# Mutational analysis of a minibinder against a soybean VPS37 C-terminal domain-containing protein

The site on this VPS37 C-terminal domain-containing protein from Glycine max poses a mixed chemical problem. Its helices expose aliphatic and aromatic groups among charged side chains, so a partner must cover nonpolar surface while accommodating nearby charges. The starting design is a 64-residue minibinder that meets the site with two helices.

Target sequence: MVEGDRRRLARGLRRRLIQRRPCTVVELREAPTLNAFFVAVNDDLCKENLQLADENLQKEPCIVELRNQNKIICTTELAMAQQKLNGLEKQKEEMMKLNSPQYLLQWIQEAMNKTEVEYENLHQQVLQRDIDIGAFLQKYKQLRTAYHRKSLVHLAARTSNI

Starting binder: SNFSPEGIERNVEDIMRVEMRMLESGIRGILADARRDGLSEDEVARRIVRARRGVKRAIARMVA

Predicted complex (target, then binder):
Amino acid sequence: MVEGDRRRLARGLRRRLIQRRPCTVVELREAPTLNAFFVAVNDDLCKENLQLADENLQKEPCIVELRNQNKIICTTELAMAQQKLNGLEKQKEEMMKLNSPQYLLQWIQEAMNKTEVEYENLHQQVLQRDIDIGAFLQKYKQLRTAYHRKSLVHLAARTSNI
Amino acid sequence: SNFSPEGIERNVEDIMRVEMRMLESGIRGILADARRDGLSEDEVARRIVRARRGVKRAIARMVA
Repeated sequence: MVEGDRRRLARGLRRRLIQRRPCTVVELREAPTLNAFFVAVNDDLCKENLQLADENLQKEPCIVELRNQNKIICTTELAMAQQKLNGLEKQKEEMMKLNSPQYLLQWIQEAMNKTEVEYENLHQQVLQRDIDIGAFLQKYKQLRTAYHRKSLVHLAARTSNI
Repeated sequence: SNFSPEGIERNVEDIMRVEMRMLESGIRGILADARRDGLSEDEVARRIVRARRGVKRAIARMVA
């Protein structure tokens, strides 16, 4: 960004200077009116340079003040953000201790075990003929769907670092 | 991908499609055998439980 803009500005300025100098120098040497033209152009350029220099000097106090303000904002805001991040990291660490990956996996395993108990209860209902085949298929599908969902979540948690 | 919520649900749906197909096919065979061989209701129930366990075991190997 900044480097590309500087190069383009430099090319533009060089092009303007080259285009003006050849024509002006040759014409001024051969006629008194051309010499007066050169003096006028040179005076205009000097005035322009002095005006630009004055404008740049007038901007310096503003640039210094903005730079100081940016420095204060960056150091203050960075410090506040770092403190907030440190606080959030401490909260994350405390949450991770209470909900360690090992504890989470155990909790999911216990939920899967409960589903297996219900599955075995369905086993007894079939043997006692307390359930028809349609109801059996519905309950079987429900229990096995829940089991598979929990098993895949358990696998995802076991293989994840997040 | 496979462990996103959408990936997990897709995998569950695919597994259950196979599992229910196997179980329903097994039960259909048991009922056909019962009509052919005159199986008691107790024997049918025992065979359904055996098929159920067999399907669960087969799916466990497939998913592993």

All structures here are predicted, and every verdict on binding is computed from them rather than measured. Each trial mutates the incumbent, the best design so far. Residues numbered above 100 belong to the target, and all others named belong to the binder.

## 1. Ile15 to Arg

Ile15, in the binder's first helix, packs against the target's His148. Predicted affinity after mutation to Arg stands far below that of the incumbent. No reliable pose emerges, perhaps because a long cation suits neither this small packing site nor the basic target surface around it.

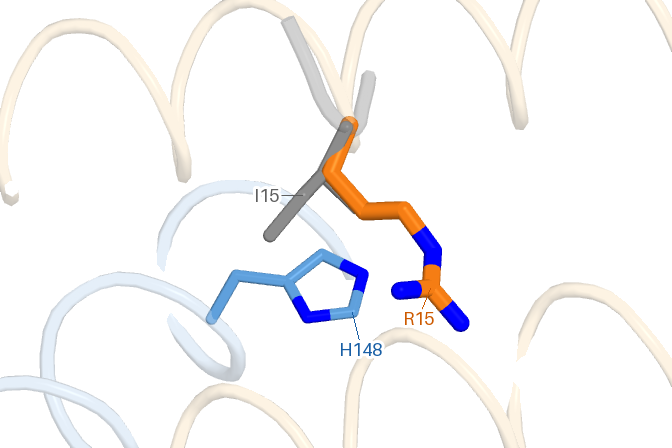
Ile15 to Arg, overlaid on the incumbent's pose near His148, with the old side chain gray, the new one orange and target residues blue. In every panel, a dashed line is a polar contact in that particular model; the text follows the consensus of the predictions, so the two can differ.

## 2. Glu19 to Asp

Glu19, in the first helix, hydrogen-bonds to Tyr140 and His148, forms a salt bridge with Arg144, and packs against Tyr140 and Arg144. When Asp is introduced, the modelled complex is weaker.

The polar bonds survive, but packing on Arg144 goes, and Val12 and Leu23 lose contacts. Although Arg52 gains salt bridges, the shorter acid probably keeps its partners at the expense of the helix's fit.

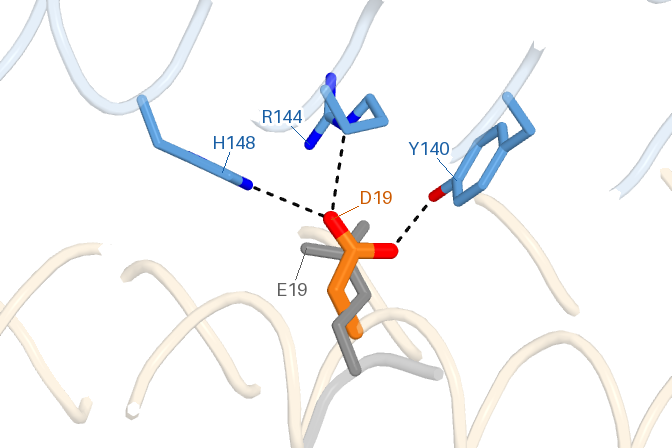
Glu19 to Asp, with target Tyr140, Arg144 and His148.

## 3. Met16 to Leu and Lys56 to Arg

Met16, in the first helix, lies against Lys141, Arg144, Thr145 and His148. Lys56, in the second, pairs with Glu116 and packs on Tyr119 and the like-charged Arg144. Once Leu and Arg replace them, expected affinity is much lower.

Arg56 keeps the salt bridge and packing, while Leu16 loses His148. Poorer coverage at position 16 may contribute, but neither mutation is isolated.

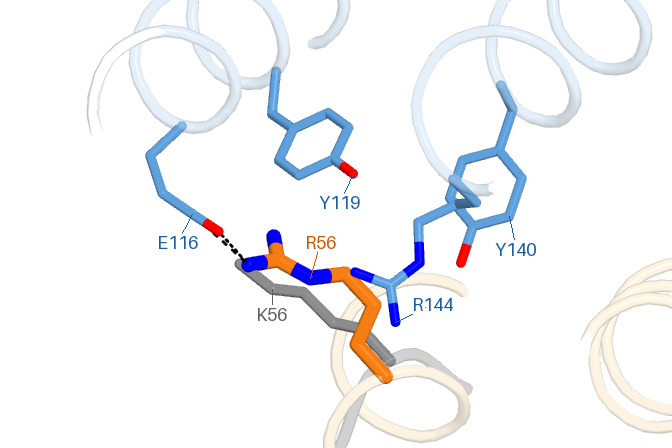
Lys56 to Arg, with target Glu116, Tyr119, Tyr140 and Arg144.

## 4. Phe3 to Leu and Glu19 to Gln

Phe3, in the binder's N-terminal loop, rests on Leu155 and Ala156, while Glu19 bonds to Tyr140, Arg144 and His148. Computed affinity after the change to Leu and Gln falls well short of the incumbent's.

The variant has no dependable pose. Neutral Gln cannot form the Arg144 salt bridge, a plausible cost, though the smaller Leu3 may share responsibility.

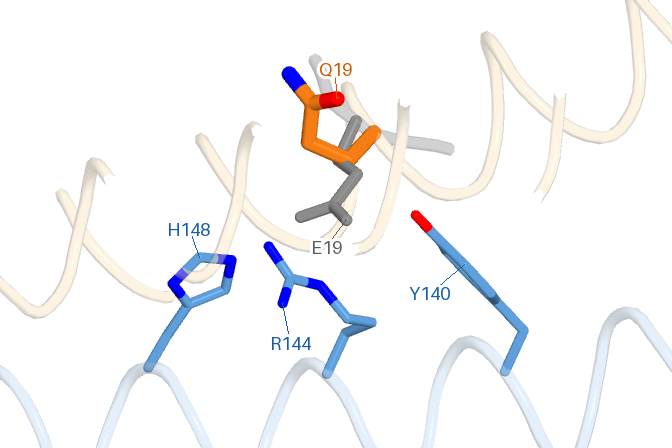
Glu19 to Gln, overlaid on the incumbent's pose near target Tyr140, Arg144 and His148.

## 5. Ile8 to Tyr and Lys56 to Gln

Ile8, early in the first helix, contacts Leu152 and Val153, and Lys56 supplies a salt bridge to Glu116. With Tyr and Gln introduced, the predicted complex is weaker.

Tyr8 keeps its predecessor's contacts and adds packing and a backbone hydrogen bond at Arg149. Gln56 trades the salt bridge for a hydrogen bond to Tyr140. Arg52 and Arg53 gain salt bridges, but Phe3 leaves Leu155 and Ala156, and Val12 leaves Thr145. The losses apparently outweigh the gains, and either mutation could be responsible.

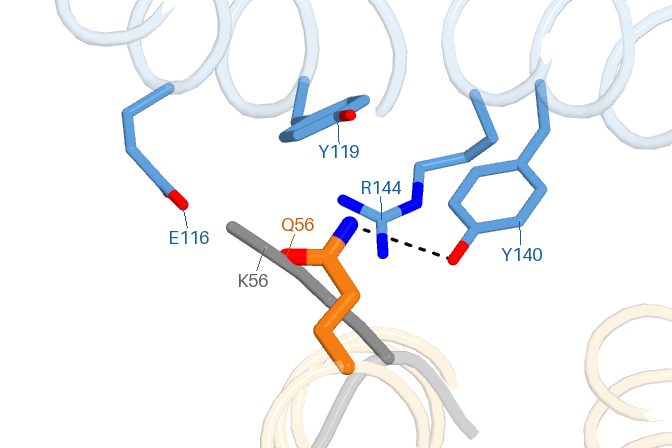
Lys56 to Gln, with target Glu116, Tyr119, Tyr140 and Arg144.

## 6. Glu9 to Phe

Glu9, in the first helix, forms a salt bridge with the target's Arg149. Once Phe is in the sequence, expected affinity drops sharply. The binder cannot be placed with confidence, which suggests that an aromatic ring is no substitute for the charge pair.

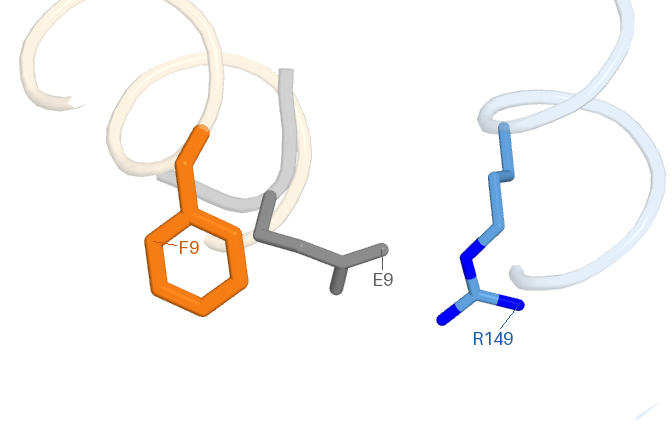
Glu9 to Phe, overlaid on the incumbent's pose near target Arg149.

## 7. Glu9 to Met

The same Glu9, partner to Arg149, now becomes the flexible, uncharged Met. Predicted affinity stands far below that of the incumbent, again with an uncertain pose. Since two differently shaped nonpolar residues fare alike, the missing carboxylate is the likeliest cause.

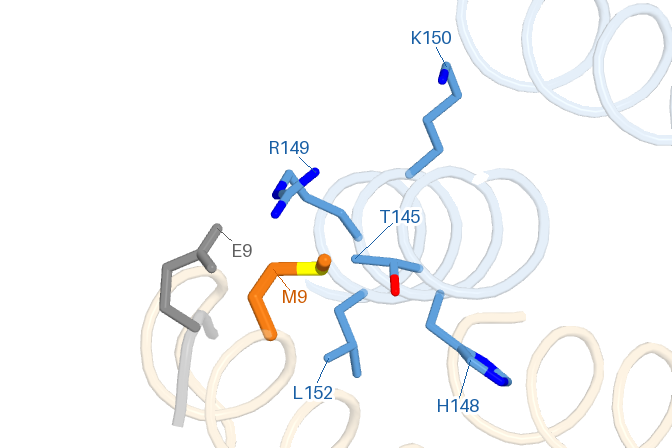
Glu9 to Met, overlaid on the incumbent's pose near target Thr145, His148, Arg149 and Leu152.

## 8. Met16 to Leu and Glu41 to Ala

Met16 spans the target from Lys141 to His148, and Glu41, in the second helix, packs and forms a salt bridge with Arg129 in a target loop. When Leu and Ala are introduced, the modelled complex is much weaker.

Leu16 this time keeps His148 but misses Lys141, and Ala41 makes no lasting contact. Both Leu16 variants cover the patch incompletely, although the lost salt bridge could also explain this result.

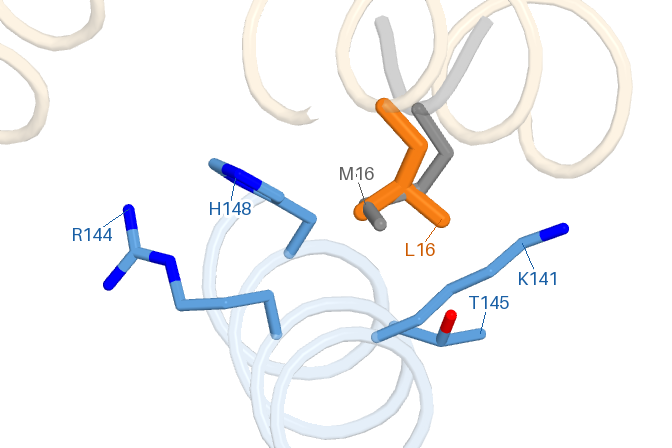
Met16 to Leu, with target Lys141, Arg144, Thr145 and His148.

## 9. Asn11 to Leu and Met16 to Phe

Asn11, in the first helix, only grazes Leu152, whereas Met16 sits firmly within the interface. Once Leu and Phe take their places, computed affinity is far lower. No trustworthy pose is found. A rigid ring may fit poorly where Met can bend, but the effect of Leu11 cannot be separated.

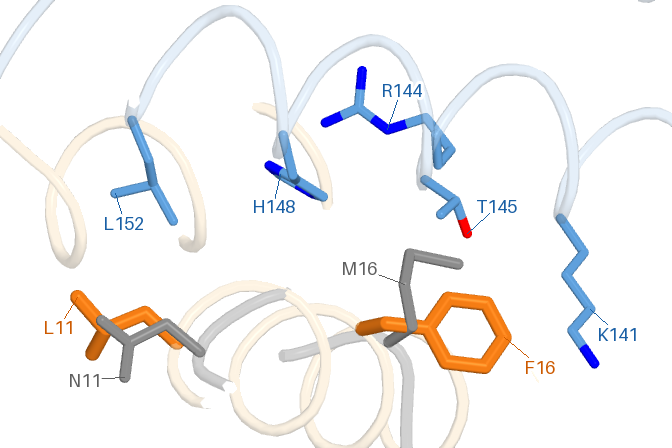
Met16 to Phe and Asn11 to Leu, with target Lys141, Arg144, Thr145, His148 and Leu152.

## 10. Met20 to Phe

Met20, in the first helix, packs against Leu137, Tyr140 and Lys141. Predicted affinity after mutation to Phe lies well beneath the incumbent's.

Phe20 loses Tyr140, Glu24 loses Leu137, and both Ala45 and Ile48 lose Val126. The spread of these losses suggests that the bulky ring disturbs the seating of both binder helices.

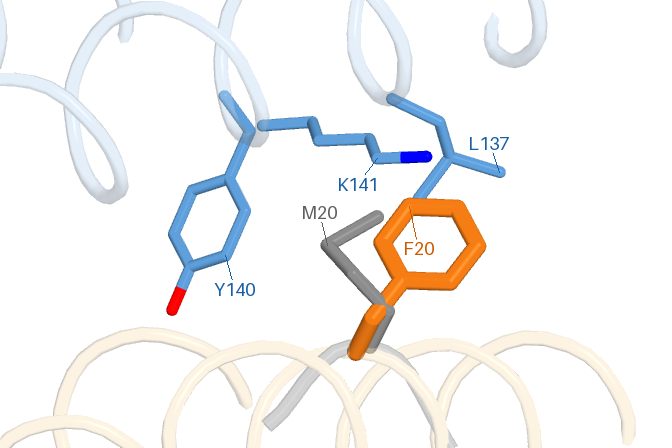
Met20 to Phe, with target Leu137, Tyr140 and Lys141.

## 11. Met16 to Ser

Met16, which covers Lys141, Arg144, Thr145 and His148, is now mutated alone. When Ser is introduced, the predicted complex is weaker.

Ser16 hydrogen-bonds to Thr145 but gives up the packing, while Glu19 loses Tyr140 and Val12 loses Thr145. A small polar group seems unable to replace a nonpolar side chain that fills this space.

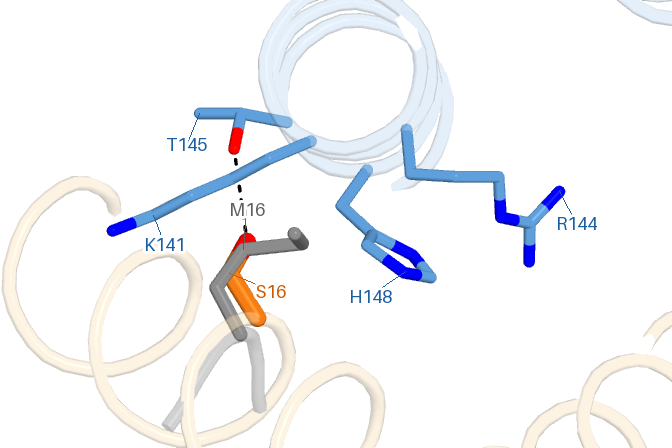
Met16 to Ser, with target Lys141, Arg144, Thr145 and His148.

## 12. Ala45 to Leu and Ala60 to Asp

Both alanines lie in the second helix, where Ala45 touches Val126 and Ala60 has no persistent target contact. Once Leu and Asp are in the sequence, expected affinity is higher, and this variant becomes the incumbent.

Leu45 reaches Val126, Leu127 and Arg129, and Asp60 forms a salt bridge with Arg144. Arg53 also engages Glu120 and His123, while Glu24, Ile27 and Leu31 each lose a contact. Broader nonpolar coverage and new charge pairing are both plausible benefits, but this trial cannot divide the credit.

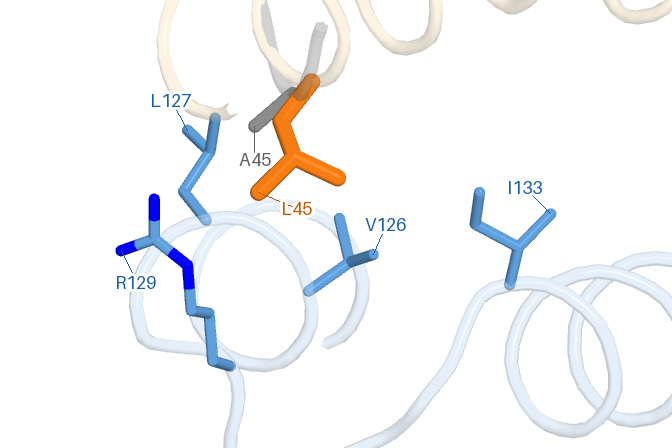
Ala45 to Leu, with target Val126, Leu127, Arg129 and Ile133.

## 13. Ile15 to His

Ile15 still packs on the target's His148 in the new incumbent. Computed affinity after mutation to His stands far below that of the incumbent, and the pose is unresolved. Together with the Arg result, this suggests that the position prefers an aliphatic side chain to a polar one.

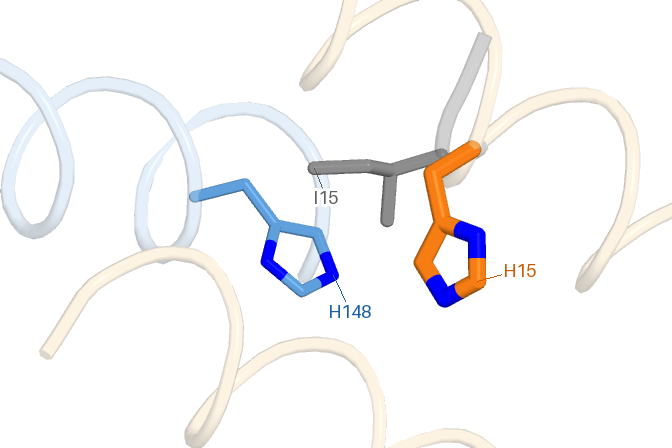
Ile15 to His, overlaid on the incumbent's pose near target His148.

## 14. Phe3 to His

Phe3 covers Leu155 and Ala156 at one end of the site. When His is introduced, the modelled complex is about as tight as before, and the incumbent is retained.

His3 keeps Ala156, loses Leu155 and hydrogen-bonds to Thr159, while Ile8 picks up Val153. These exchanges appear to balance.

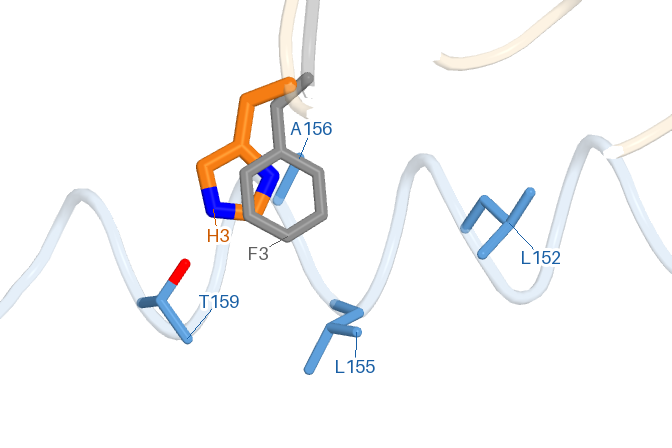
Phe3 to His, with target Leu152, Leu155, Ala156 and Thr159.

## 15. Val12 to Asn

Val12, in the first helix, nestles against Thr145, His148 and Arg149. Once Asn replaces it, predicted affinity is much lower.

The binder adopts a different pose, in which Asn12 has no stable target contact. Burying an amide where Val packed is probably costly enough to disfavor the original arrangement.

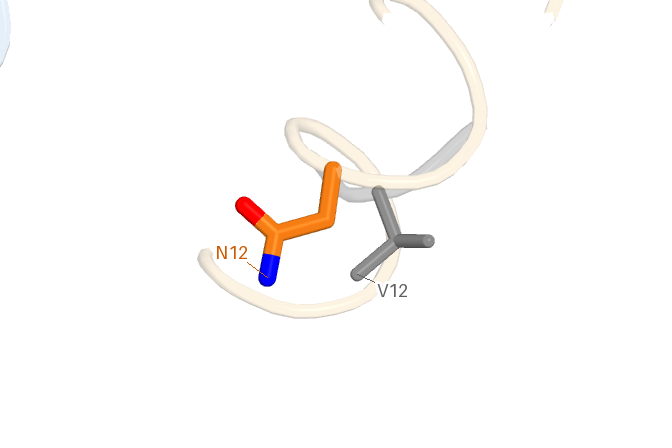
Val12 to Asn, with the old binder overlaid on the variant's pose and no target residue near enough to draw.

## 16. Arg52 to Ser

Arg52, in the second helix, hydrogen-bonds to His123 and packs on His123, Phe136 and Tyr140. Predicted affinity after mutation to Ser stands above that of the incumbent, so Ser52 is carried forward with Leu45 and Asp60.

Ser52 gives up Phe136 and Tyr140 but keeps His123 and hydrogen-bonds to Tyr119. Arg53 gains a backbone-mediated hydrogen bond with Tyr119, and Glu24 regains Leu137, though Asp60 now lies near the like-charged Glu116. The small hydroxyl side chain may let the helix settle better than a bulky cation does.

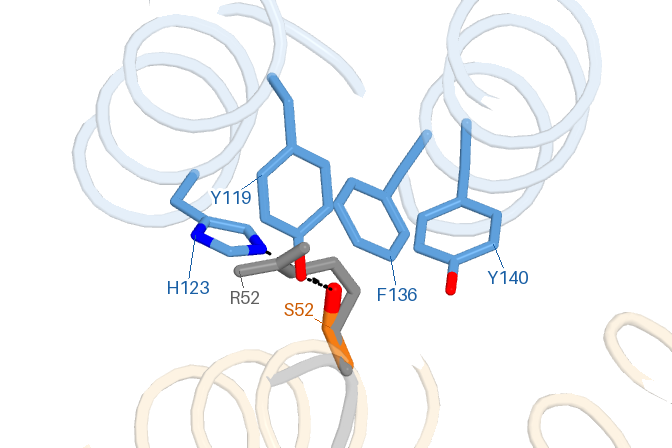
Arg52 to Ser, with target Tyr119, His123, Phe136 and Tyr140.

## 17. Met16 to Ile and Asp60 to Gln

Met16 retains its patch from Lys141 to His148, and Asp60 pairs with Arg144 while sitting close to Glu116. When Ile and Gln are introduced, the modelled complex is essentially no different in strength, and the incumbent stays.

Ile16 preserves all of Met's contacts, which neither Leu nor Ser does. Gln60 only brushes Glu116, Arg144 and Tyr147, giving up an attraction and a repulsion that may roughly cancel. Offsetting effects between the two mutations also remain possible.

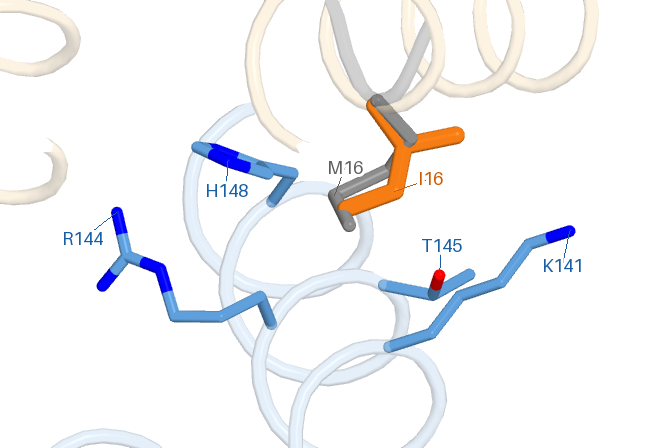
Met16 to Ile, with target Lys141, Arg144, Thr145 and His148.

## The final design and what the target favors

The best design carries Ala45 to Leu, Arg52 to Ser and Ala60 to Asp. Its interface is modelled with confidence, and its predicted binding is far stronger than that of the starting design.

Final binder: SNFSPEGIERNVEDIMRVEMRMLESGIRGILADARRDGLSEDEVLRRIVRASRGVKRAIDRMVA

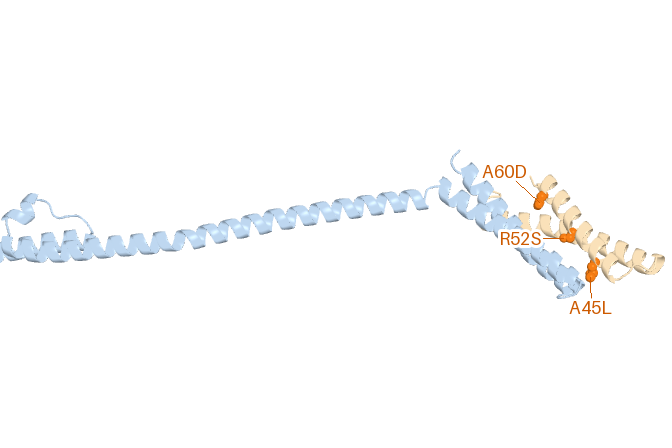
The final complex, with the target pale blue, the binder pale orange and side chains that differ from the start shown as orange spheres.

On the binder's first helix, the predictions favor acids at positions 9 and 19, facing the target's Arg149 and Arg144, with Glu preferred to Asp at 19. They also favor aliphatic Val12 and Ile15 against His148, and Met20 against Leu137, Tyr140 and Lys141. Position 16 appears to need a nonpolar side chain that covers the whole patch from Lys141 to His148, as Met does and Ile does in one paired trial. In the loop, position 3 accepts Phe or His.

On the second helix, the predictions favor a small hydrogen-bonding residue at 52 beside Tyr119 and His123. Leu45 over Val126 and Leu127 is favored together with Asp60 near Arg144, although the acid may be dispensable. Glu41 and Lys56 are reasonably kept for their salt bridges, but neither is tested alone. The clearest changes to avoid, on these predictions, are nonpolar residues at 9, polar ones at 12 or 15, Ser at 16 and a bulky ring at 20.